# Substitutions in a nanobody against Rap1a

The target is a Rap1a immunity protein domain-containing protein from Alphaproteobacteria.

Target sequence: MRKSSLAQIAAITAIAFASSMPTYAASESVKTKEFLTYDYASQEYFIKLTINTATVIATQIRPDMAQCIASWYGDTPAETKKKDAEILATMKRLPETYPSAVLIAILQKHCGKFGK

Starting nanobody, numbered sequentially along the chain: QVQLQESGGGLVQAGGSLRLSCAASGHTGFLRVMGWFRQAPGKEREFVGAITLRKSPTSYADSVKDRFTISRDNAKNTVYLEMNNLKPEDTAVYYCAAALLIWGDYEREEFYAYWGQGTQVTVSS

A model of the two together, with the target as the first chain:
Amino acid sequence: MRKSSLAQIAAITAIAFASSMPTYAASESVKTKEFLTYDYASQEYFIKLTINTATVIATQIRPDMAQCIASWYGDTPAETKKKDAEILATMKRLPETYPSAVLIAILQKHCGKFGK
Amino acid sequence: QVQLQESGGGLVQAGGSLRLSCAASGHTGFLRVMGWFRQAPGKEREFVGAITLRKSPTSYADSVKDRFTISRDNAKNTVYLEMNNLKPEDTAVYYCAAALLIWGDYEREEFYAYWGQGTQVTVSS
């Protein structure tokens, strides 16, 4: 049964949006070291969907950041695939972290912070 | 925000042609891809084609390749779907959609953040 991963992702999203929500009750989610054992198609889908969601959110609160993320990520499929490989390489150096946290940190390092 | 408005739909005889337009308004500088989808009654929505907005390569579903062409004007806020040699099976509501990123597989609907309301195309036999 795969409910724990989906429920944790959904709960994290809802809590971040609501800002006053209580802390998570969820167990440990997938760490970066485990994520890196997944097949490439699953890794790529997660990376692309997470960046897409972050960019949509940025259009609402940080439009200049949304522009920066889109330009940074690339203008061709070859460029975005190369960026995915760079992201995975960064994740490899951070095995005890979480994939979404690494992704958000990369975006914020390059394009400014969502909340500030 | 971004709003998309399709126009140009209507009734056309088989073998005829139509040009659909999709005008984007609002904060359009974020957009990287615009695509066309269609949905016939009782069927799932299906990909028709897409154009990237920076480098302008196009991609098409096999069923419409060589009959349909996607282009954009110099203002880059409007894209067109030129439909030639129309067939009754092309009858559908046509939707314009837009995305913020380049991901390579443009038929995946979940990556399109903005959608128009659709315009009806009816091809009579």

None of these binders has been made or tested, and all structures and binding effects are computed.

## CDR3 and the flanking loops

What follows from asparagine in place of the binder's Phe30, aspartate for Ile102, phenylalanine for Tyr106 and leucine for Phe111? On the target, Phe30 rests against Thr59, Pro63 and Gln67, Ile102 against Asp75–Pro77 and Thr80, and Phe111 against Tyr45, Lys48, Leu49 and Asn52; Tyr106 grazes Pro77.

Predicted binding is greatly reduced, with no reliable pose. Placing aspartate near the target's Asp75 may contribute, but this step cannot separate the substitutions.

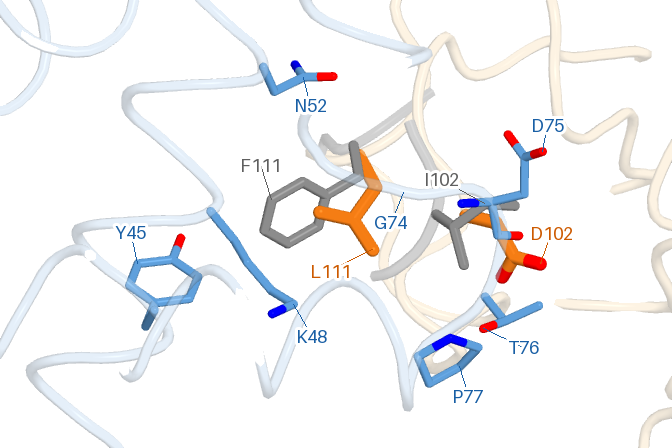
Aspartate for Ile102 and leucine for Phe111 near the target's Asp75 and Tyr45, with old side chains gray, new ones orange and target residues blue. Throughout, dashed lines are the polar contacts of just the one model drawn; the text counts only contacts that most of the models share.

Tyr106 only grazes the target's Pro77, so what does leucine in its place do?

It is expected to hurt badly. Leucine makes no lasting contact, and although the binder's Trp103 gains the target's Leu49, Glu110 loses its hydrogen bond to Tyr45, and contacts with Thr80 and Lys48 disappear. The ring may support the shape of CDR3.

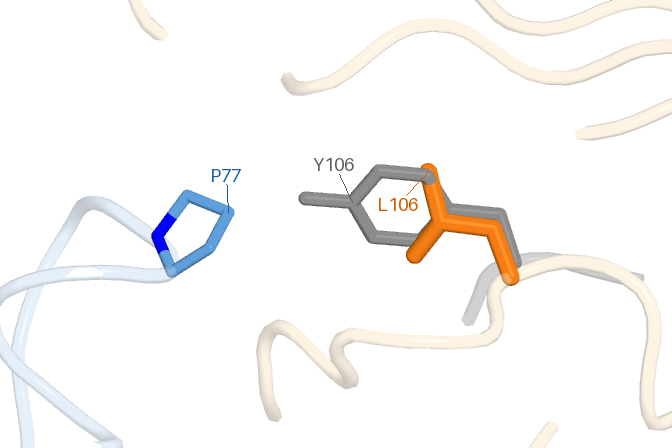
Leucine for Tyr106 beside the target's Pro77.

How does isoleucine fare in place of Leu101, which lies against the target's Ile51, Asn52, Ala70 and Tyr73?

The predicted effect is positive, and this design becomes the parent for the following steps. Isoleucine keeps only Asn52 and Tyr73, so added contact is not the explanation; branching near the backbone may steady the loop.

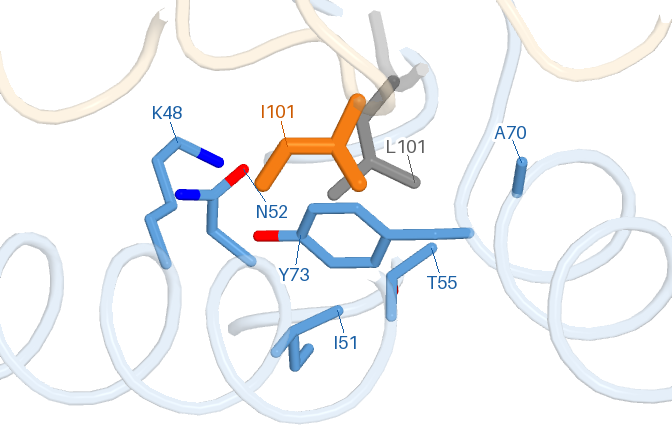
Isoleucine for Leu101 among the target's Ile51, Asn52, Ala70 and Tyr73.

What about alanine in place of Gly29, asparagine for Phe30, tyrosine for Leu100 and isoleucine for Glu110? The first two meet the target's Gln67, Gly29 only faintly, and Phe30 also meets Thr59. Leu100 covers Thr55 and Val56, while Glu110 hydrogen-bonds to Tyr45.

The set is computed to be highly unfavorable and gives no dependable pose. Crowding at 100 and loss of the hydrogen bond are both plausible causes.

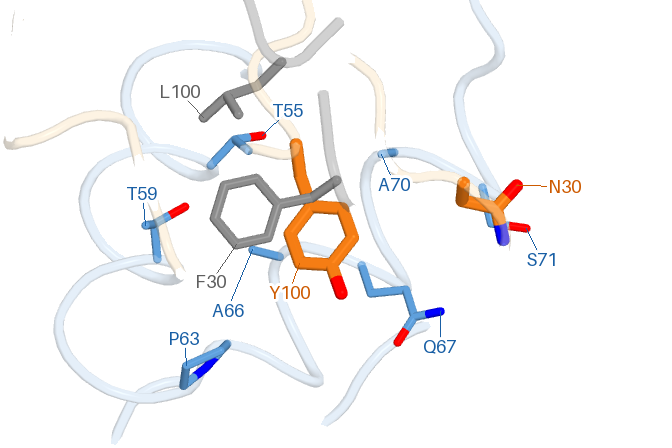
Tyrosine for Leu100 and asparagine for Phe30 near the target's Thr55, Thr59 and Gln67.

What happens with histidine in place of Arg32, methionine for Leu100, phenylalanine for Tyr106 and asparagine for Tyr114? Arg32 touches the target's Ala70, hydrogen-bonds to Ser71 and forms a salt bridge with Asp75. Leu100 covers Thr55 and Val56, and the tyrosines brush Pro77 and Thr59 respectively.

This is expected to be a much weaker binder, with an uncertain pose. Shorter, mostly neutral histidine may be unable to replace arginine's polar links.

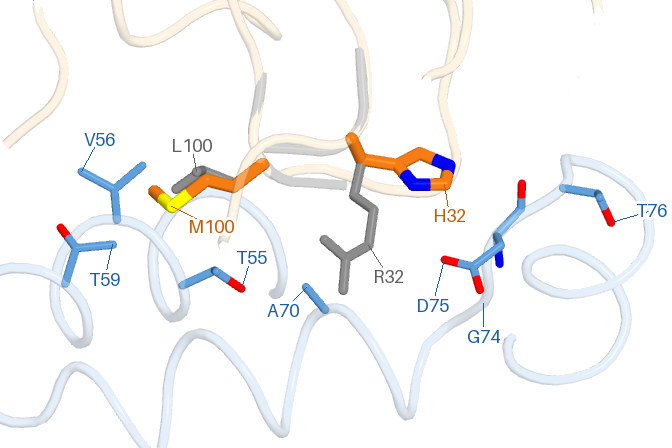
Methionine for Leu100 and histidine for Arg32, laid onto the parent's pose near the target's Val56 and Asp75.

Suppose arginine takes the place of both Gly29 and Leu100, with tyrosine for Arg32 and asparagine for Ile102? Gly29 skims the target's Gln67, Leu100 covers Thr55 and Val56, Arg32 engages Ala70, Ser71 and Asp75, and Ile102 lines Asp75–Pro77 and Thr80.

Predicted binding falls sharply, and no convincing complex forms. Making two nonpolar contact residues polar may be part of the cost.

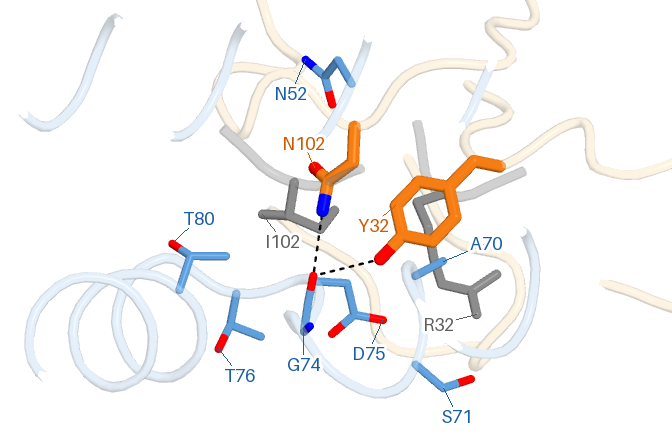
Asparagine for Ile102 and tyrosine for Arg32 near the target's Ser71, Asp75 and Thr80.

What comes of phenylalanine in place of Arg32, histidine for Lys55, methionine for Leu100 and tryptophan for Glu110? The old residues' target partners are, in order, Ala70, Ser71 and Asp75; Thr76; Thr55 and Val56; and Tyr45.

The predicted effect is strongly negative, leaving the pose unresolved. Removing two positive charges near the acidic Asp75 loop could contribute.

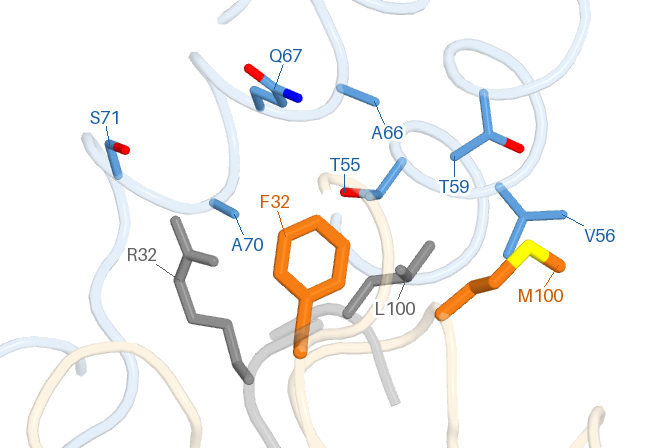
Phenylalanine for Arg32 and methionine for Leu100 near the target's Ser71 and Val56.

And tyrosine alone in place of Gly29, which skims the target's Gln67?

It is expected to hurt greatly in this parent, and no trustworthy pose emerges. With these neighbors, CDR1 may need glycine's flexibility or lack room for a ring.

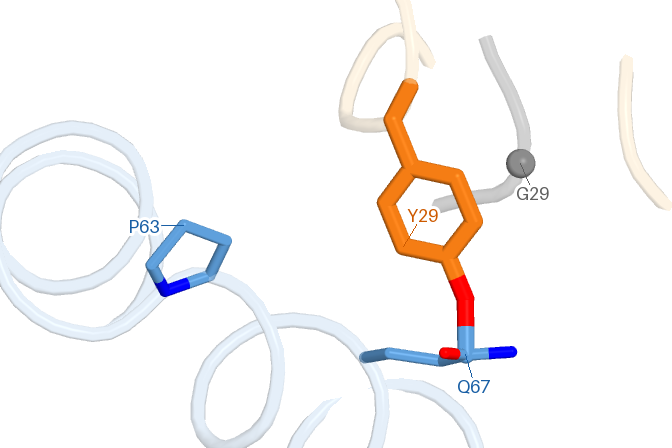
Tyrosine for Gly29 near the target's Pro63 and Gln67.

## Around the target's Pro77 and Tyr45

What is the effect of valine in place of Phe30, asparagine for Ile102, lysine for Tyr106 and threonine for Arg108? Phe30 contacts the target's Thr59 and Gln67, Ile102 lines Asp75–Pro77 and Thr80, Tyr106 grazes Pro77, and Arg108 leans on Tyr45.

The combination is computed to be very unfavorable, without a credible pose. Polar side chains may suit the surface around Pro77 poorly.

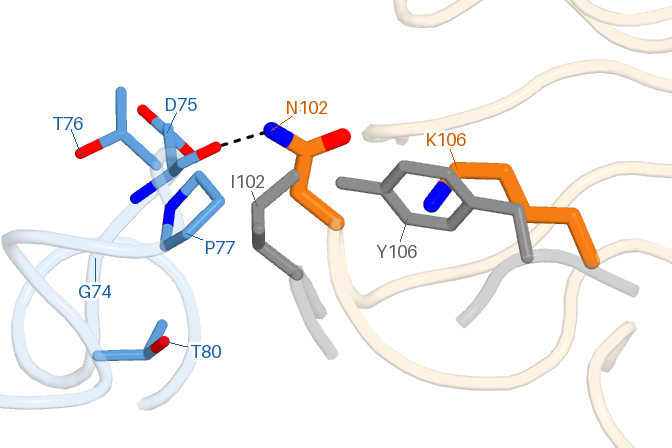
Asparagine for Ile102 and lysine for Tyr106 near the target's Thr76, Pro77 and Thr80.

How about valine in place of Ile102, proline for Trp103 and phenylalanine for Tyr106? Ile102 lines the target's Asp75–Pro77 and Thr80, hydrogen-bonding to the latter through the backbone. Trp103 rests on Lys48, and Tyr106 grazes Pro77.

Predicted binding is improved, and all three pass into the new parent. Val102 keeps Asp75–Pro77 but gives up Thr80, Pro103 hardly reaches Lys48, and Phe106 settles onto Pro77. The binder's Pro57 and Leu100 gain the target's Thr76 and Thr59. A stiffer, better-seated loop is possible, though no substitution can be credited individually.

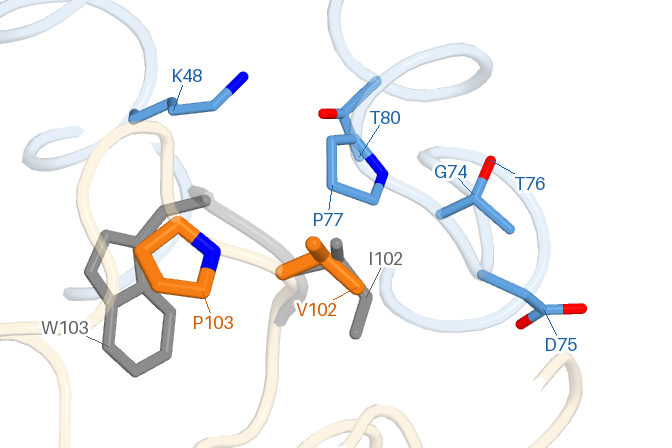
Valine for Ile102 and proline for Trp103 near the target's Lys48 and Asp75–Pro77.

What results from serine in place of Arg54, alanine for Glu110, tyrosine for Phe111 and phenylalanine for Tyr114? Arg54 lies against the target's Asp75, Glu110 hydrogen-bonds to Tyr45, Phe111 spans Tyr45, Lys48, Leu49 and Asn52, and Tyr114 brushes Thr59.

The variant is expected to be a weaker binder. Ser54 and Ala110 make only faint contacts, Tyr111 loses Leu49 and Asn52, and Phe114 has no stable partner. These losses probably outweigh gains such as a restored backbone hydrogen bond to the target's Thr80.

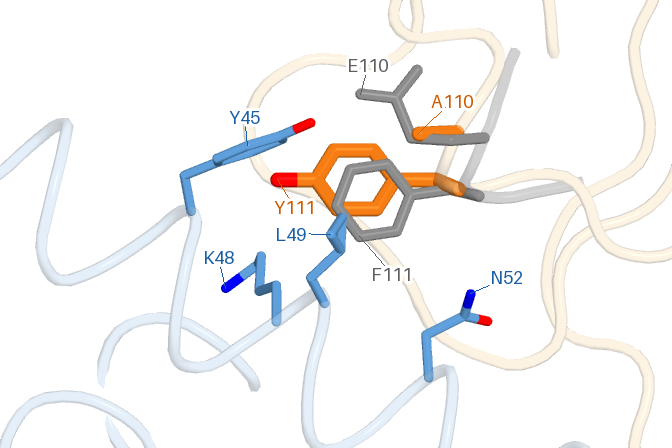
Tyrosine for Phe111 and alanine for Glu110 beside the target's Tyr45, Lys48, Leu49 and Asn52.

What if phenylalanine stands in place of both Leu100 and Tyr114, with lysine for Gly104 and asparagine for Glu110? Leu100 covers the target's Thr55, Val56 and Thr59, Tyr114 brushes Thr59, Gly104 skims Glu44 and Lys48, and Glu110 bonds to Tyr45.

Predicted binding is much reduced, and the pose is doubtful. A ring at 100 may fit poorly, or the loop may need its glycine.

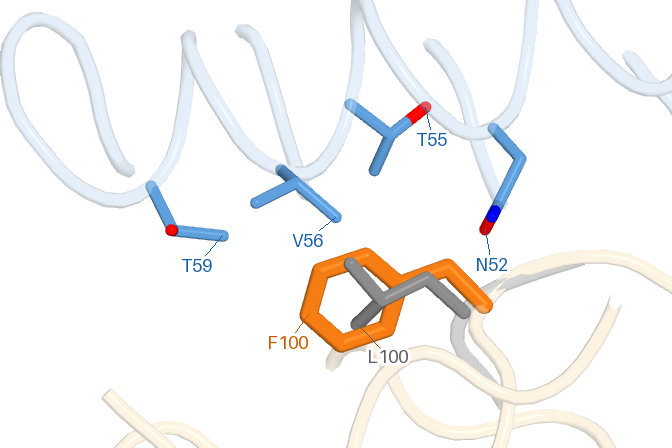
Phenylalanine for Leu100 by the target's Thr55, Val56 and Thr59.

What does leucine do by itself in place of Phe111, which spans the target's Tyr45, Lys48, Leu49 and Asn52?

The predicted effect is negative. Leucine keeps three partners but loses Tyr45, while the binder's Ile101 picks up Ile51. Contact between the two aromatic rings seems to matter.

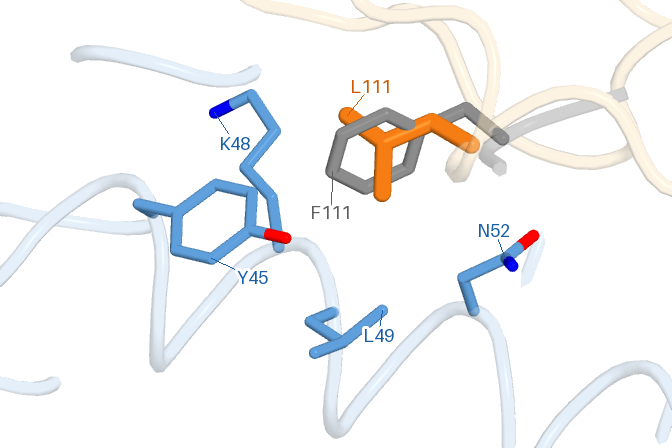
Leucine for Phe111 beside the target's Tyr45, Lys48, Leu49 and Asn52.

## Around the target's Thr59 and Gln67

How does the parent respond to tyrosine in place of Gly29, leucine for Phe30, isoleucine for Pro57 and valine for Ala113? Gly29 and Phe30 now make backbone hydrogen bonds to the target's Gln67, and Phe30 also presses on it and Thr59. Pro57 touches Thr76, and Ala113 just reaches Val56.

Together they are expected to help, and they are carried forward. Tyr29 lies against Gln67, Leu30 against Thr59 and Gln67, Ile57 against Thr76 and Val113 against Val56. Ile101 trades Lys48 for Ile51 and Thr55. Closer packing may offset losing the backbone bonds and the salt bridges from Arg32 and Lys55 to the target's Asp75 and Glu79. Tyr29 was predicted to hurt earlier, so context matters; perhaps the smaller Leu30 makes room.

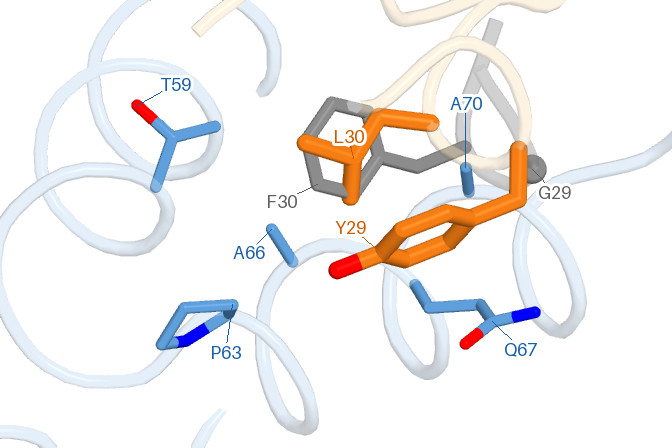
Leucine for Phe30 and tyrosine for Gly29 near the target's Thr59, Pro63 and Gln67.

What about tryptophan in place of Leu100, over the target's Thr55, Val56 and Thr59?

It is computed to be strongly unfavorable. Tryptophan touches the same residues and both salt bridges return, but Ile101 slips from the target's Ile51 and Thr55 to Lys48, and Arg32 loses its bond to Ser71. The bulky ring probably displaces its neighbors.

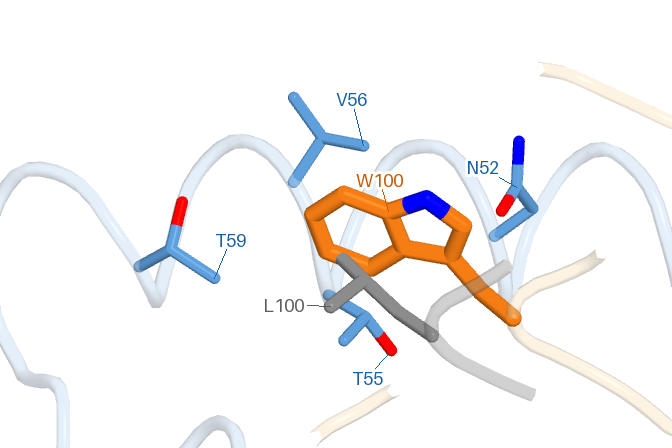
Tryptophan for Leu100 against the target's Thr55, Val56 and Thr59.

What follows from lysine in place of both Leu100 and Glu110, serine for Gly104 and phenylalanine for Tyr114? Leu100 covers the target's Thr55, Val56 and Thr59, Glu110 bonds to Tyr45, Gly104 skims Glu44 and Lys48, and Tyr114 brushes Thr59.

A far weaker binder is expected, with no settled pose. Burying a charge against Val56 could be costly, as could reversing the charge at 110.

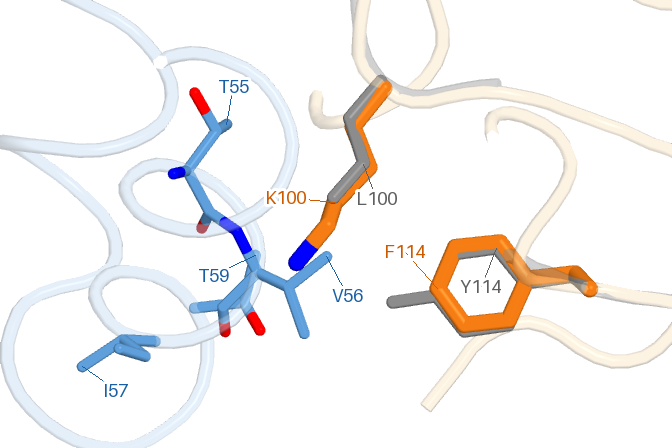
Lysine for Leu100 and phenylalanine for Tyr114, laid onto the parent's pose near the target's Val56 and Thr59.

How does valine fare in place of Tyr114, which brushes the target's Thr59?

Predicted binding is essentially unchanged, so the parent stays. Valine makes no persistent contact and the binder's Leu100 loses Thr59, suggesting that both contacts are dispensable.

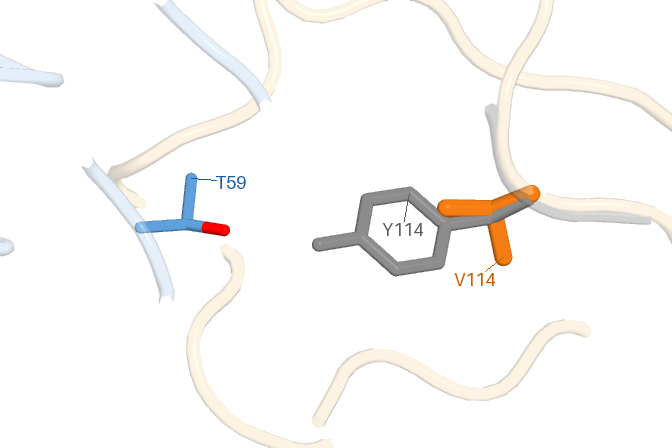
Valine for Tyr114 near the target's Thr59.

## What the target wants

The best design combines the three retained steps. It has a confidently modelled interface and is expected to be a much stronger binder than the start.

Final sequence: QVQLQESGGGLVQAGGSLRLSCAASGHTYLLRVMGWFRQAPGKEREFVGAITLRKSITSYADSVKDRFTISRDNAKNTVYLEMNNLKPEDTAVYYCAAALIVPGDFEREEFYVYWGQGTQVTVSS

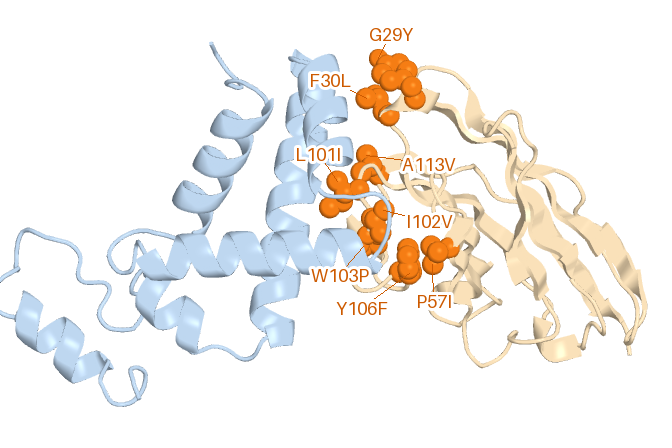
The whole final complex, with the target pale blue, the binder pale orange and side chains that differ from the start as orange spheres.

The predictions favor medium-sized aliphatic side chains at the center of CDR3: Leu100 on the target's Thr55 and Val56, and Ile101 among Ile51, Asn52, Thr55 and Tyr73. They also favor phenylalanine at 111 against the target's Tyr45 and an aromatic ring at 106 beside Pro77. Position 114 appears more tolerant.

Other preferences rest on grouped substitutions and are less certain. These include Val102 and Ile57 by the target's Thr76, Pro103 within the loop, Val113 on Val56, and Tyr29 with Leu30 at Gln67. Arg32 and Glu110 are best kept for their hydrogen bonds to the target's Ser71 and Tyr45, as are Arg54 and Lys55 near Asp75 and Arg108 on Tyr45.

The predictions argue against tryptophan at 100, leucine at 106 or 111, and adding Tyr29 in isolation. More tentatively, they disfavor other replacements of Leu100 and polar residues at 30 or 102. Overall, they appear to reward a close fit more than added bulk or salt bridges.